# A minibinder for a Spirosoma HPt domain

The binder covers a mostly helical surface of an HPt domain-containing protein from Spirosoma. Acidic side chains line one side of this surface and basic ones the other, with a nonpolar patch between them.

Target: MRPDIDVASTQLDQKDMTMEEGSRLEPMTLSYSLDRNLLNELYGDDIDYATSMFETFLEEVLPEFNTIEPLLEQQRWEDVRQLAHKLRPTLGMVGLSDMEMLLAQFEVAVETSVESKRIHRLWHLFHADLMSCKPLVEAEWQRLLTKTKS

Starting binder, 91 residues: MSRRRRRRRRRRRRVEAFQRRAERLFRRIRAVRSSSDPSAASSAARDSISDSYEYLYFSYRAFKRQIGDSPDIEAMRRLLERLYRLVYNPQ

The two are predicted to dock like this:
Amino acid sequence: MRPDIDVASTQLDQKDMTMEEGSRLEPMTLSYSLDRNLLNELYGDDIDYATSMFETFLEEVLPEFNTIEPLLEQQRWEDVRQLAHKLRPTLGMVGLSDMEMLLAQFEVAVETSVESKRIHRLWHLFHADLMSCKPLVEAEWQRLLTKTKS
Amino acid sequence: MSRRRRRRRRRRRRVEAFQRRAERLFRRIRAVRSSSDPSAASSAARDSISDSYEYLYFSYRAFKRQIGDSPDIEAMRRLLERLYRLVYNPQ
Repeated sequence: MRPDIDVASTQLDQKDMTMEEGSRLEPMTLSYSLDRNLLNELYGDDIDYATSMFETFLEEVLPEFNTIEPLLEQQRWEDVRQLAHKLRPTLGMVGLSDMEMLLAQFEVAVETSVESKRIHRLWHLFHADLMSCKPLVEAEWQRLLTKTKS
Repeated sequence: MSRRRRRRRRRRRRVEAFQRRAERLFRRIRAVRSSSDPSAASSAARDSISDSYEYLYFSYRAFKRQIGDSPDIEAMRRLLERLYRLVYNPQ
């Protein structure tokens, strides 16, 4: 059930032409804790489901993020945007709400920018931040495993 | 033995919750398509619809990892295939 990646893209050239300031992805104050209210809303007391969601993120989604890099190197901008868009909700589903917002900003930057160097810089900043959050996700996954009642 | 019964009930609730979310997404897509207002098909509306689809797809992947292949998983896959065609309009 994978989405088909097509080359058809729509650019908002008026936005790019009117941007005179150096617009950047501003560093956000990252929460170095998971969004507990969101996790409670999503999973409640269903520990088995939450465990499976965290495991899927660590085992499948994090490796999928790595596949953005070759698309960037090939300047396949629409493919980059589509993959980032598809992966963005998974960040919220493991409580990385700030990272989800950062990825949304990256998507906009890819859509509105023609400067390859800027897009690469934003990606590497995002990816470095994501990897720094990985231990938080791993710790929660281990906590859920100790609470799994089979 | 109530733990096994509780686990089956939770799985059943997850299947039903998935189906309800999928139906809400179907209805939302139909409502957007039936609107004569061009702004109803705005990029914000499309992003919200595709976000909902991708949430369901990730939920399906996690659920399949948890319970393996089953008739419930196959039914979810079929719903996602139908939704994918509507959300991304592939022809």

Every structure and binding effect here is a model's prediction, not a measurement.

At the start, the binder's helix 2 makes most of the contacts, setting Phe58 against the target's nonpolar patch and Arg61 and Arg65 against its glutamates. Helix 1 reaches target Asp46 and Tyr49. Each step makes substitutions in the running best and is compared with it.

## Along helix 2

Q: Step 1 pairs S43R with Y55H. Keep, cut, or indifferent?

A: Keep; predicted binding improves. Binder Ser43 has no steady contact, whereas arginine forms a salt bridge with target Glu111, despite lying near the positive Arg81. At position 55, the smaller histidine retains target Met93 but gives up Leu42, and binder Arg65 loses its bridge to target Glu55. The new charge pair may help, but neither substitution is tested alone. Both carry forward.

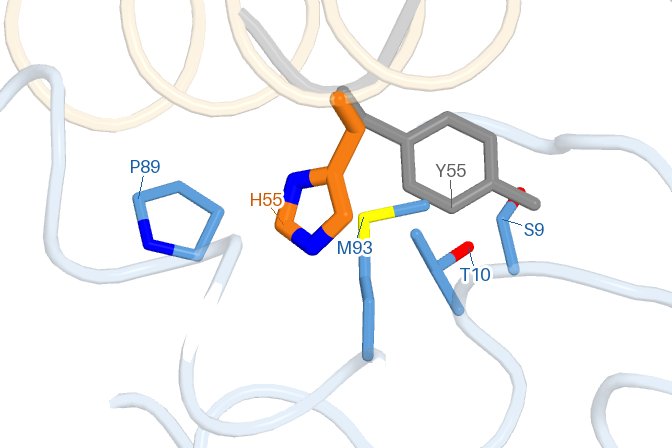
Y55H near target Pro89 and Met93, with the old binder laid onto the new pose, the old side chain gray, the new one orange and target residues blue. Only one of the repeated predictions is pictured each time, with dashes for its possible hydrogen bonds; the discussion ignores those that don't recur across predictions.

Q: After S52T, E54S and Q66L in step 2, does the binder bind more or less avidly?

A: More avidly, the model suggests. Binder position 52 still has no steady partner. Ser54 touches target Pro89 as well as Lys86, while Leu66 takes over glutamine's place against target Asp48 and Tyr49, offering the ring a nonpolar neighbor. Binder Phe58 adds packing on target Lys86 and Leu87, and binder Asp47 gains a backbone hydrogen bond to target His85. The helix may simply sit more snugly. All three substitutions join the running best and share the credit.

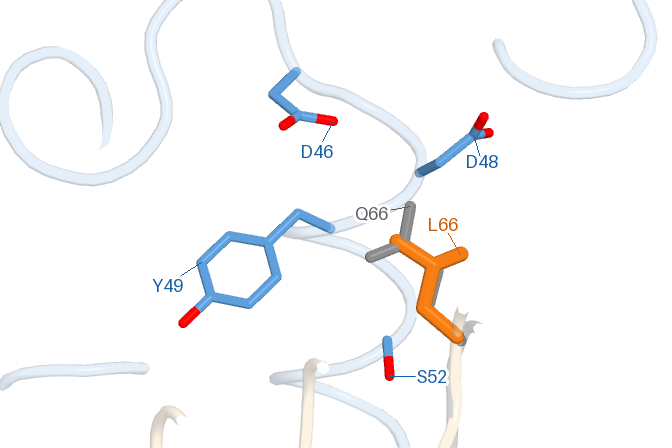
Q66L beside target Asp46, Asp48, Tyr49 and Ser52.

Q: Would step 3, F63W with R65K, be expected to raise or lower binding?

A: Lower it sharply, most likely, so both are dropped. Tryptophan packs on target Tyr49 as phenylalanine does. Lysine keeps the salt bridges to target Glu59 and Glu60 but loses arginine's hydrogen bond to Thr56 and its packing on Ser52. Binder Ser54 and Leu66 also slip off target Lys86 and Tyr49, respectively. Either the bulkier ring or the loss of arginine's broad hydrogen-bonding head could be responsible.

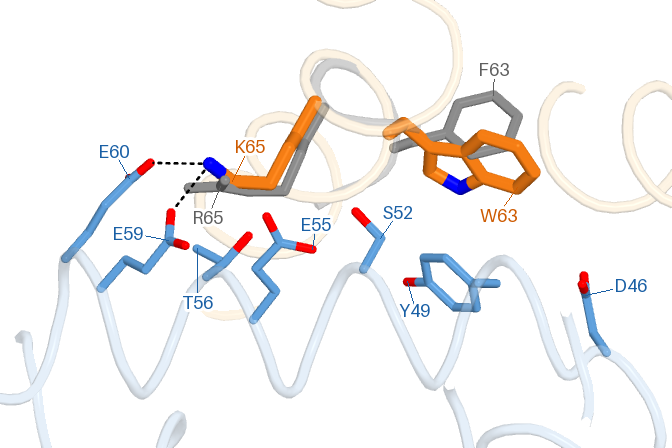
R65K and F63W with target Tyr49, Ser52, Thr56, Glu59 and Glu60.

Q: If R61E goes in at step 4, is the complex more or less stable?

A: Far less stable, by prediction, and the model can no longer place the binder reliably. Binder Arg61 packs against target Glu60 and forms a salt bridge with it. Reversing the charge presumably turns that attraction into repulsion. Arginine stays.

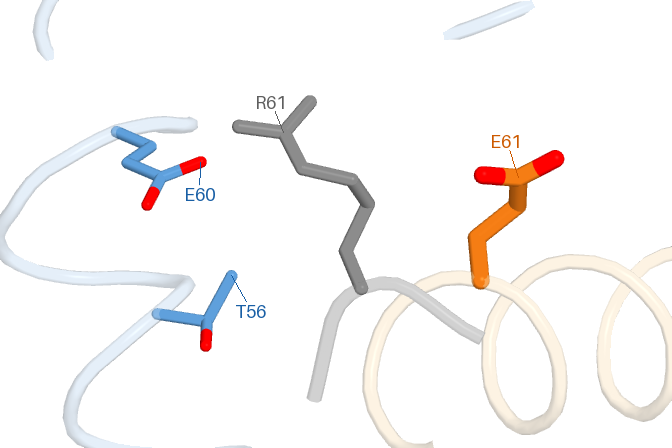
R61E near target Thr56 and Glu60.

Q: Does A62N, in step 5, reduce binding?

A: Yes, predicted binding falls steeply, and alanine stays. Binder Ala62 sits against target Ser52 and Met53. Asparagine adds hydrogen bonds to target Ser52 and Thr56 and to the backbone of Tyr49 and Met53, while binder Asp47 loses its bond to target His85. The added contacts do not explain the decline. Perhaps a larger, polar group crowds this spot and costs more to strip of water than its bonds repay.

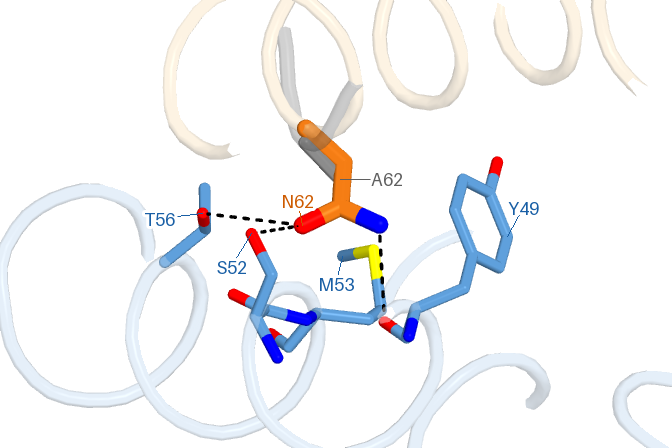
A62N among target Tyr49, Ser52, Met53 and Thr56, with the old binder laid onto the new pose.

Q: Is step 6, S54Y with L66W, beneficial, detrimental, or neutral?

A: Neutral in the model, so neither is adopted. Tyr54 trades target Pro89 for His85 and keeps Lys86. Trp66 still covers target Asp48 and Tyr49, adding a backbone hydrogen bond to Ser52. The binder's Arg10 loses its salt bridge to target Asp46, and its Asp47 loses the bond to target His85. Both rings appear to fit, without net benefit.

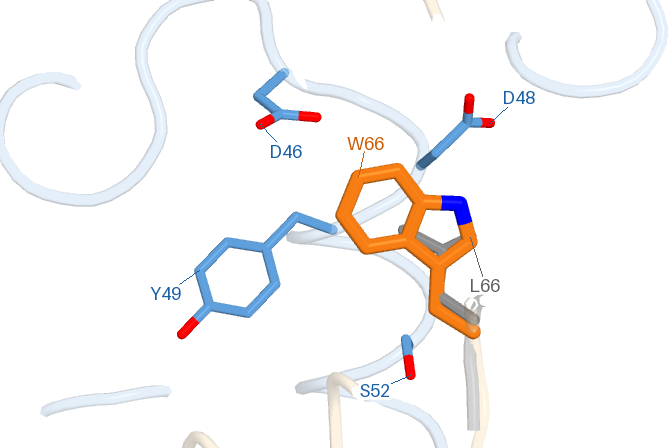
L66W beside target Asp48, Tyr49 and Ser52.

## Helix 3 and the target's acidic side

Q: What is the call on P71E in step 7: keep, cut, or indifferent?

A: Indifferent; computed binding is flat. Neither proline nor glutamate at this helix 3 position makes steady contact with the target, and proline remains.

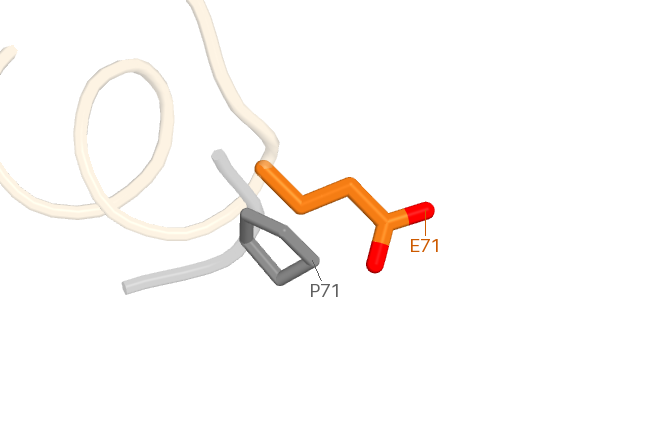
P71E, with no target residue close enough to be drawn.

Q: Step 8 brings R7Q, R61Y and R65V. Is binding more or less avid?

A: Much less avid, the prediction indicates, with no dependable binding geometry. The set removes three binder charges: Arg7 pairs with target Asp48, Arg61 with Glu60, and Arg65 with Glu59 and Glu60. Uncharged replacements cannot form those salt bridges, though their separate costs are unknown. All are discarded.

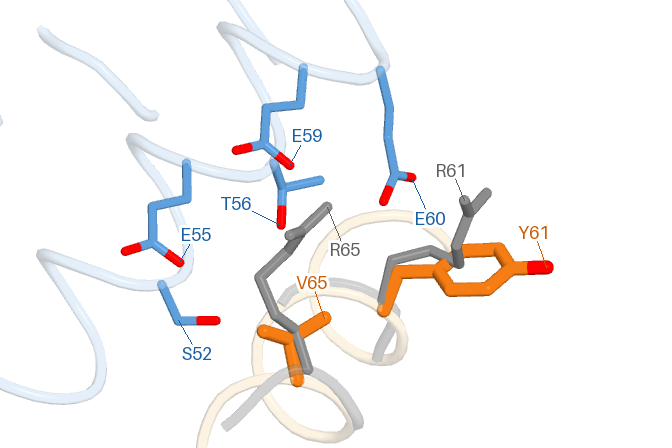
R65V and R61Y near target Glu55, Thr56, Glu59 and Glu60, with the variant laid onto the earlier pose.

Q: Would R10N, in step 9, be expected to raise or lower binding?

A: Raise it, most likely, and it enters the running best. Asparagine still packs on target Asp46 but gives up arginine's salt bridge, while neighboring binder Arg9 gains one with target Asp45. Removing one charge from this arginine-rich stretch of helix 1 may let the others settle better.

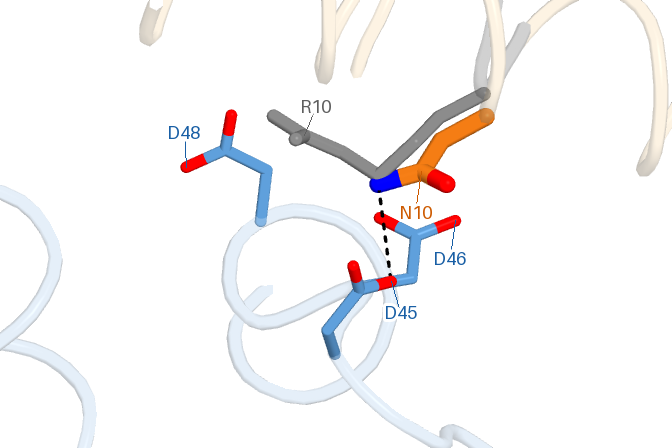
R10N near target Asp45, Asp46 and Asp48.

## Around target Tyr49

Q: With R27E and F63L in step 10, is the complex more or less stable?

A: About equally stable, as modelled, and neither is retained. Binder position 27 has no lasting contact with either charge. Leucine keeps position 63 packed on target Tyr49, although binder Leu66 leaves that ring. Binder Arg7 gains contacts with target Asp48 and Thr148, and binder Ala62 with target Ser52, to no overall effect.

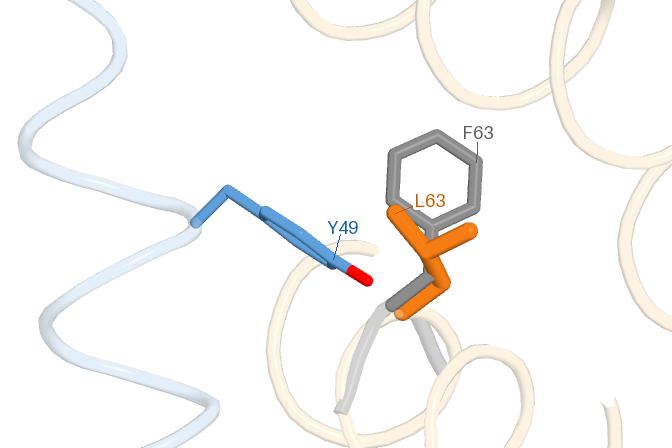
F63L against target Tyr49.

Q: Does step 11, F63L with Y84D, reduce binding?

A: No, predicted binding holds. Binder Leu63 again meets target Tyr49, and position 84 in helix 3 has no steady partner before or after. Together with step 10, this suggests that position 63 need not be aromatic. The running best is unchanged.

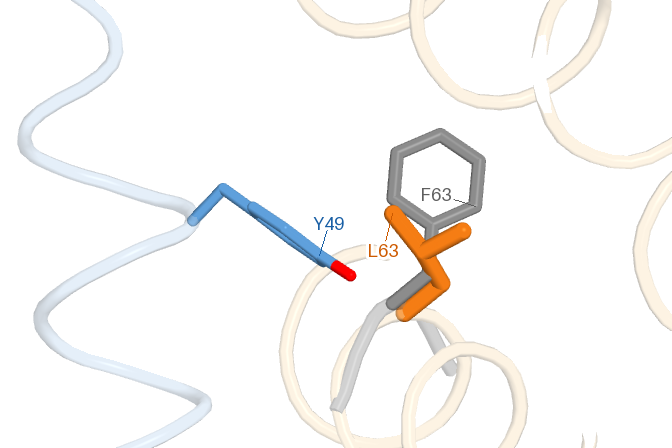
F63L beside target Tyr49.

## Helix 1 and helix 2

Q: Which label fits R6K in step 12: beneficial, detrimental, or neutral?

A: Neutral, by prediction. Arginine and lysine share a charge, and each only grazes target Asp45, so little seems to be at stake. Arg6 stays in the binder.

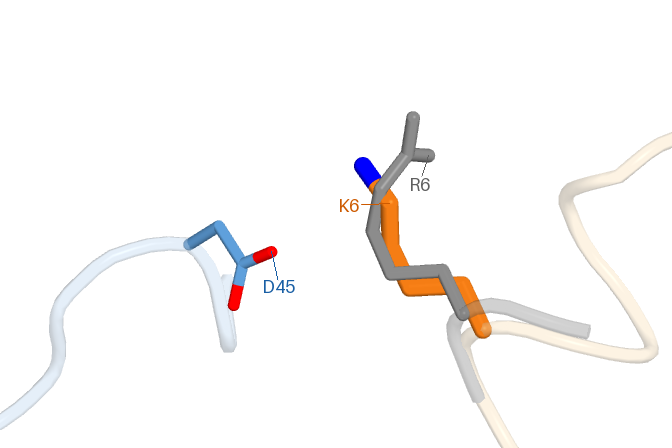
R6K near target Asp45.

Q: Step 13 combines D51V and S59G. Keep, cut, or indifferent?

A: Indifferent; modelled binding is level, and neither carries forward. Valine gives up the salt bridge from binder Asp51 to target Arg88 and only brushes His85, Arg88 and Pro89. Glycine replaces serine's hydrogen bond to target Tyr49 with one through the backbone. The lost bridge appears dispensable, at least in this pairing.

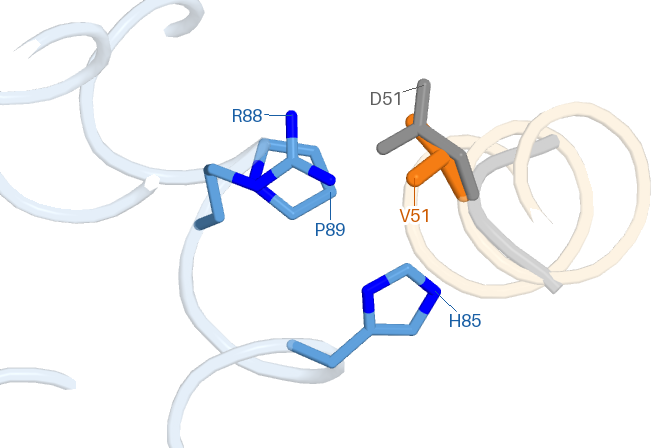
D51V near target His85, Arg88 and Pro89.

Q: After R5E in step 14, does the binder hold on more or less avidly?

A: Apparently neither; computed binding looks unchanged. Position 5 has no steady contact either way. Farther off, binder Arg61 loses its packing on target Glu60 and its bridge to Glu64, without evident cost. The substitution is left out.

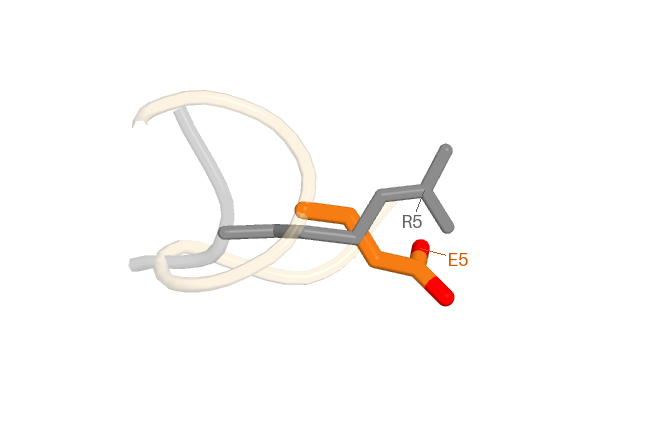
R5E, with no target residue near enough to be drawn.

Q: Would R7K, R30D and S48D, in step 15, be expected to raise or lower binding?

A: Neither; they would likely leave it unchanged. Binder Lys7 preserves the salt bridge to target Asp48, and the new aspartates, like the residues they replace, find no regular partner. None is adopted.

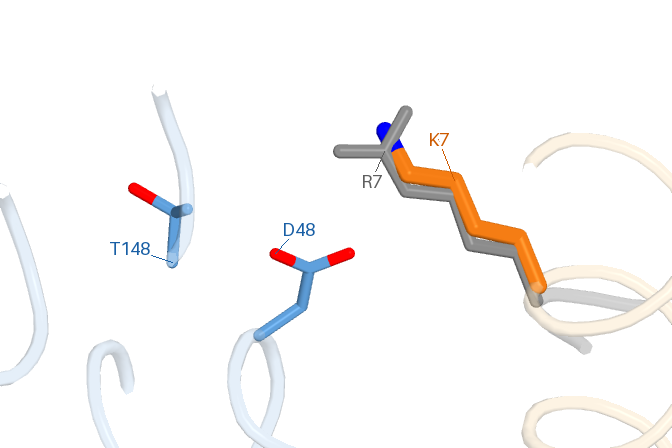
R7K with target Asp48 and Thr148.

Q: If step 16 introduces F58M and R65Y, is the complex more or less stable?

A: Much less stable in the model, which finds no convincing way to dock it. Binder Phe58 rests on target Val61, Lys86, Leu87, Thr90 and Met93, and flexible methionine may fill that space less well. Tyrosine cannot reproduce binder Arg65's bridges to target Glu59 and Glu60. Either loss could dominate, and both substitutions are dropped.

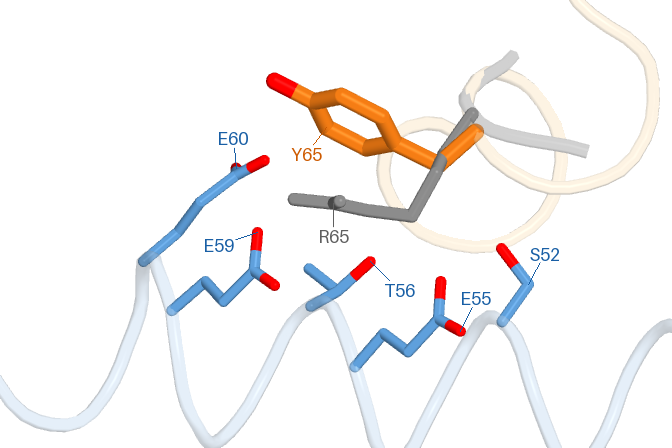
R65Y near target Ser52, Thr56, Glu59 and Glu60, with the variant laid onto the earlier pose.

Q: Does R7K alone, in step 17, reduce binding?

A: No, binding is predicted to hold. Lysine pairs with target Asp48 just as arginine does, so either positive side chain seems to serve. The binder keeps Arg7.

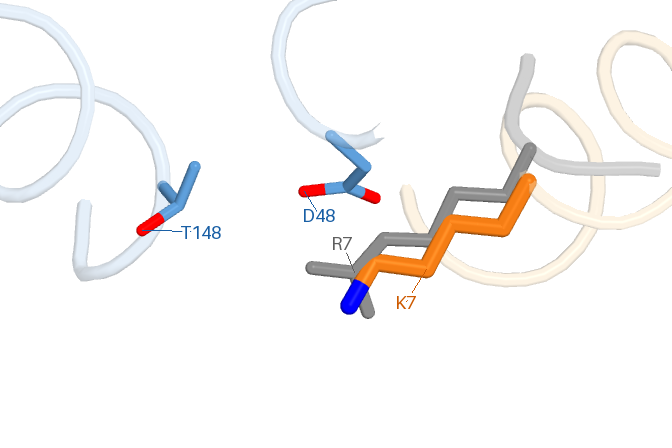
R7K beside target Asp48 and Thr148.

## What this target wants

The overall best is the step 9 design, carrying R10N, S43R, S52T, E54S, Y55H and Q66L. Its interface is modelled with confidence, and its predicted binding is far better than the starting binder's.

Final binder: MSRRRRRRRNRRRRVEAFQRRAERLFRRIRAVRSSSDPSAASRAARDSISDTYSHLYFSYRAFKRLIGDSPDIEAMRRLLERLYRLVYNPQ

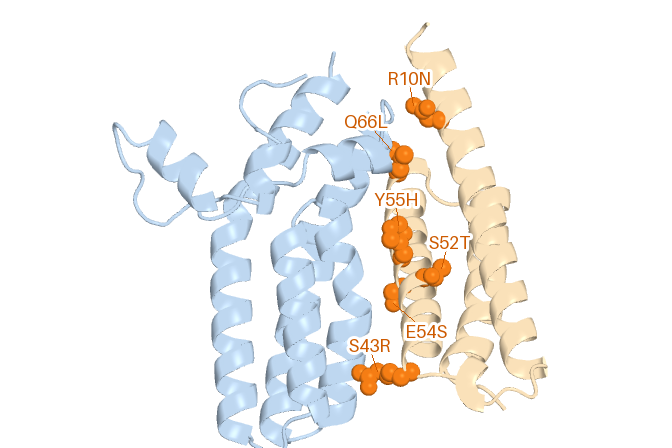
The final complex, with the target pale blue, the binder pale orange and side chains that differ from the start as orange spheres.

The predictions favor a helix 2 with Phe58 on the target's nonpolar patch, a small Ala62 against target Ser52 and Met53, and arginines at 61 and 65 facing the target's glutamates. The evidence is most direct for positions 61 and 62. Every variant that alters 58 or 65 fares much worse, but each carries other substitutions too.

Around this core, the model favors asparagine over arginine at binder position 10, and accepts arginine or lysine at 7 and phenylalanine or leucine at 63. Arg43 with His55, and Thr52 with Ser54 and Leu66, are favored as groups. Changes at binder positions without steady contacts mostly leave predicted binding alone.

The predictions argue against a negative charge at binder position 61, a larger polar side chain at 62, and stripping away the arginines that face target Glu59 and Glu60.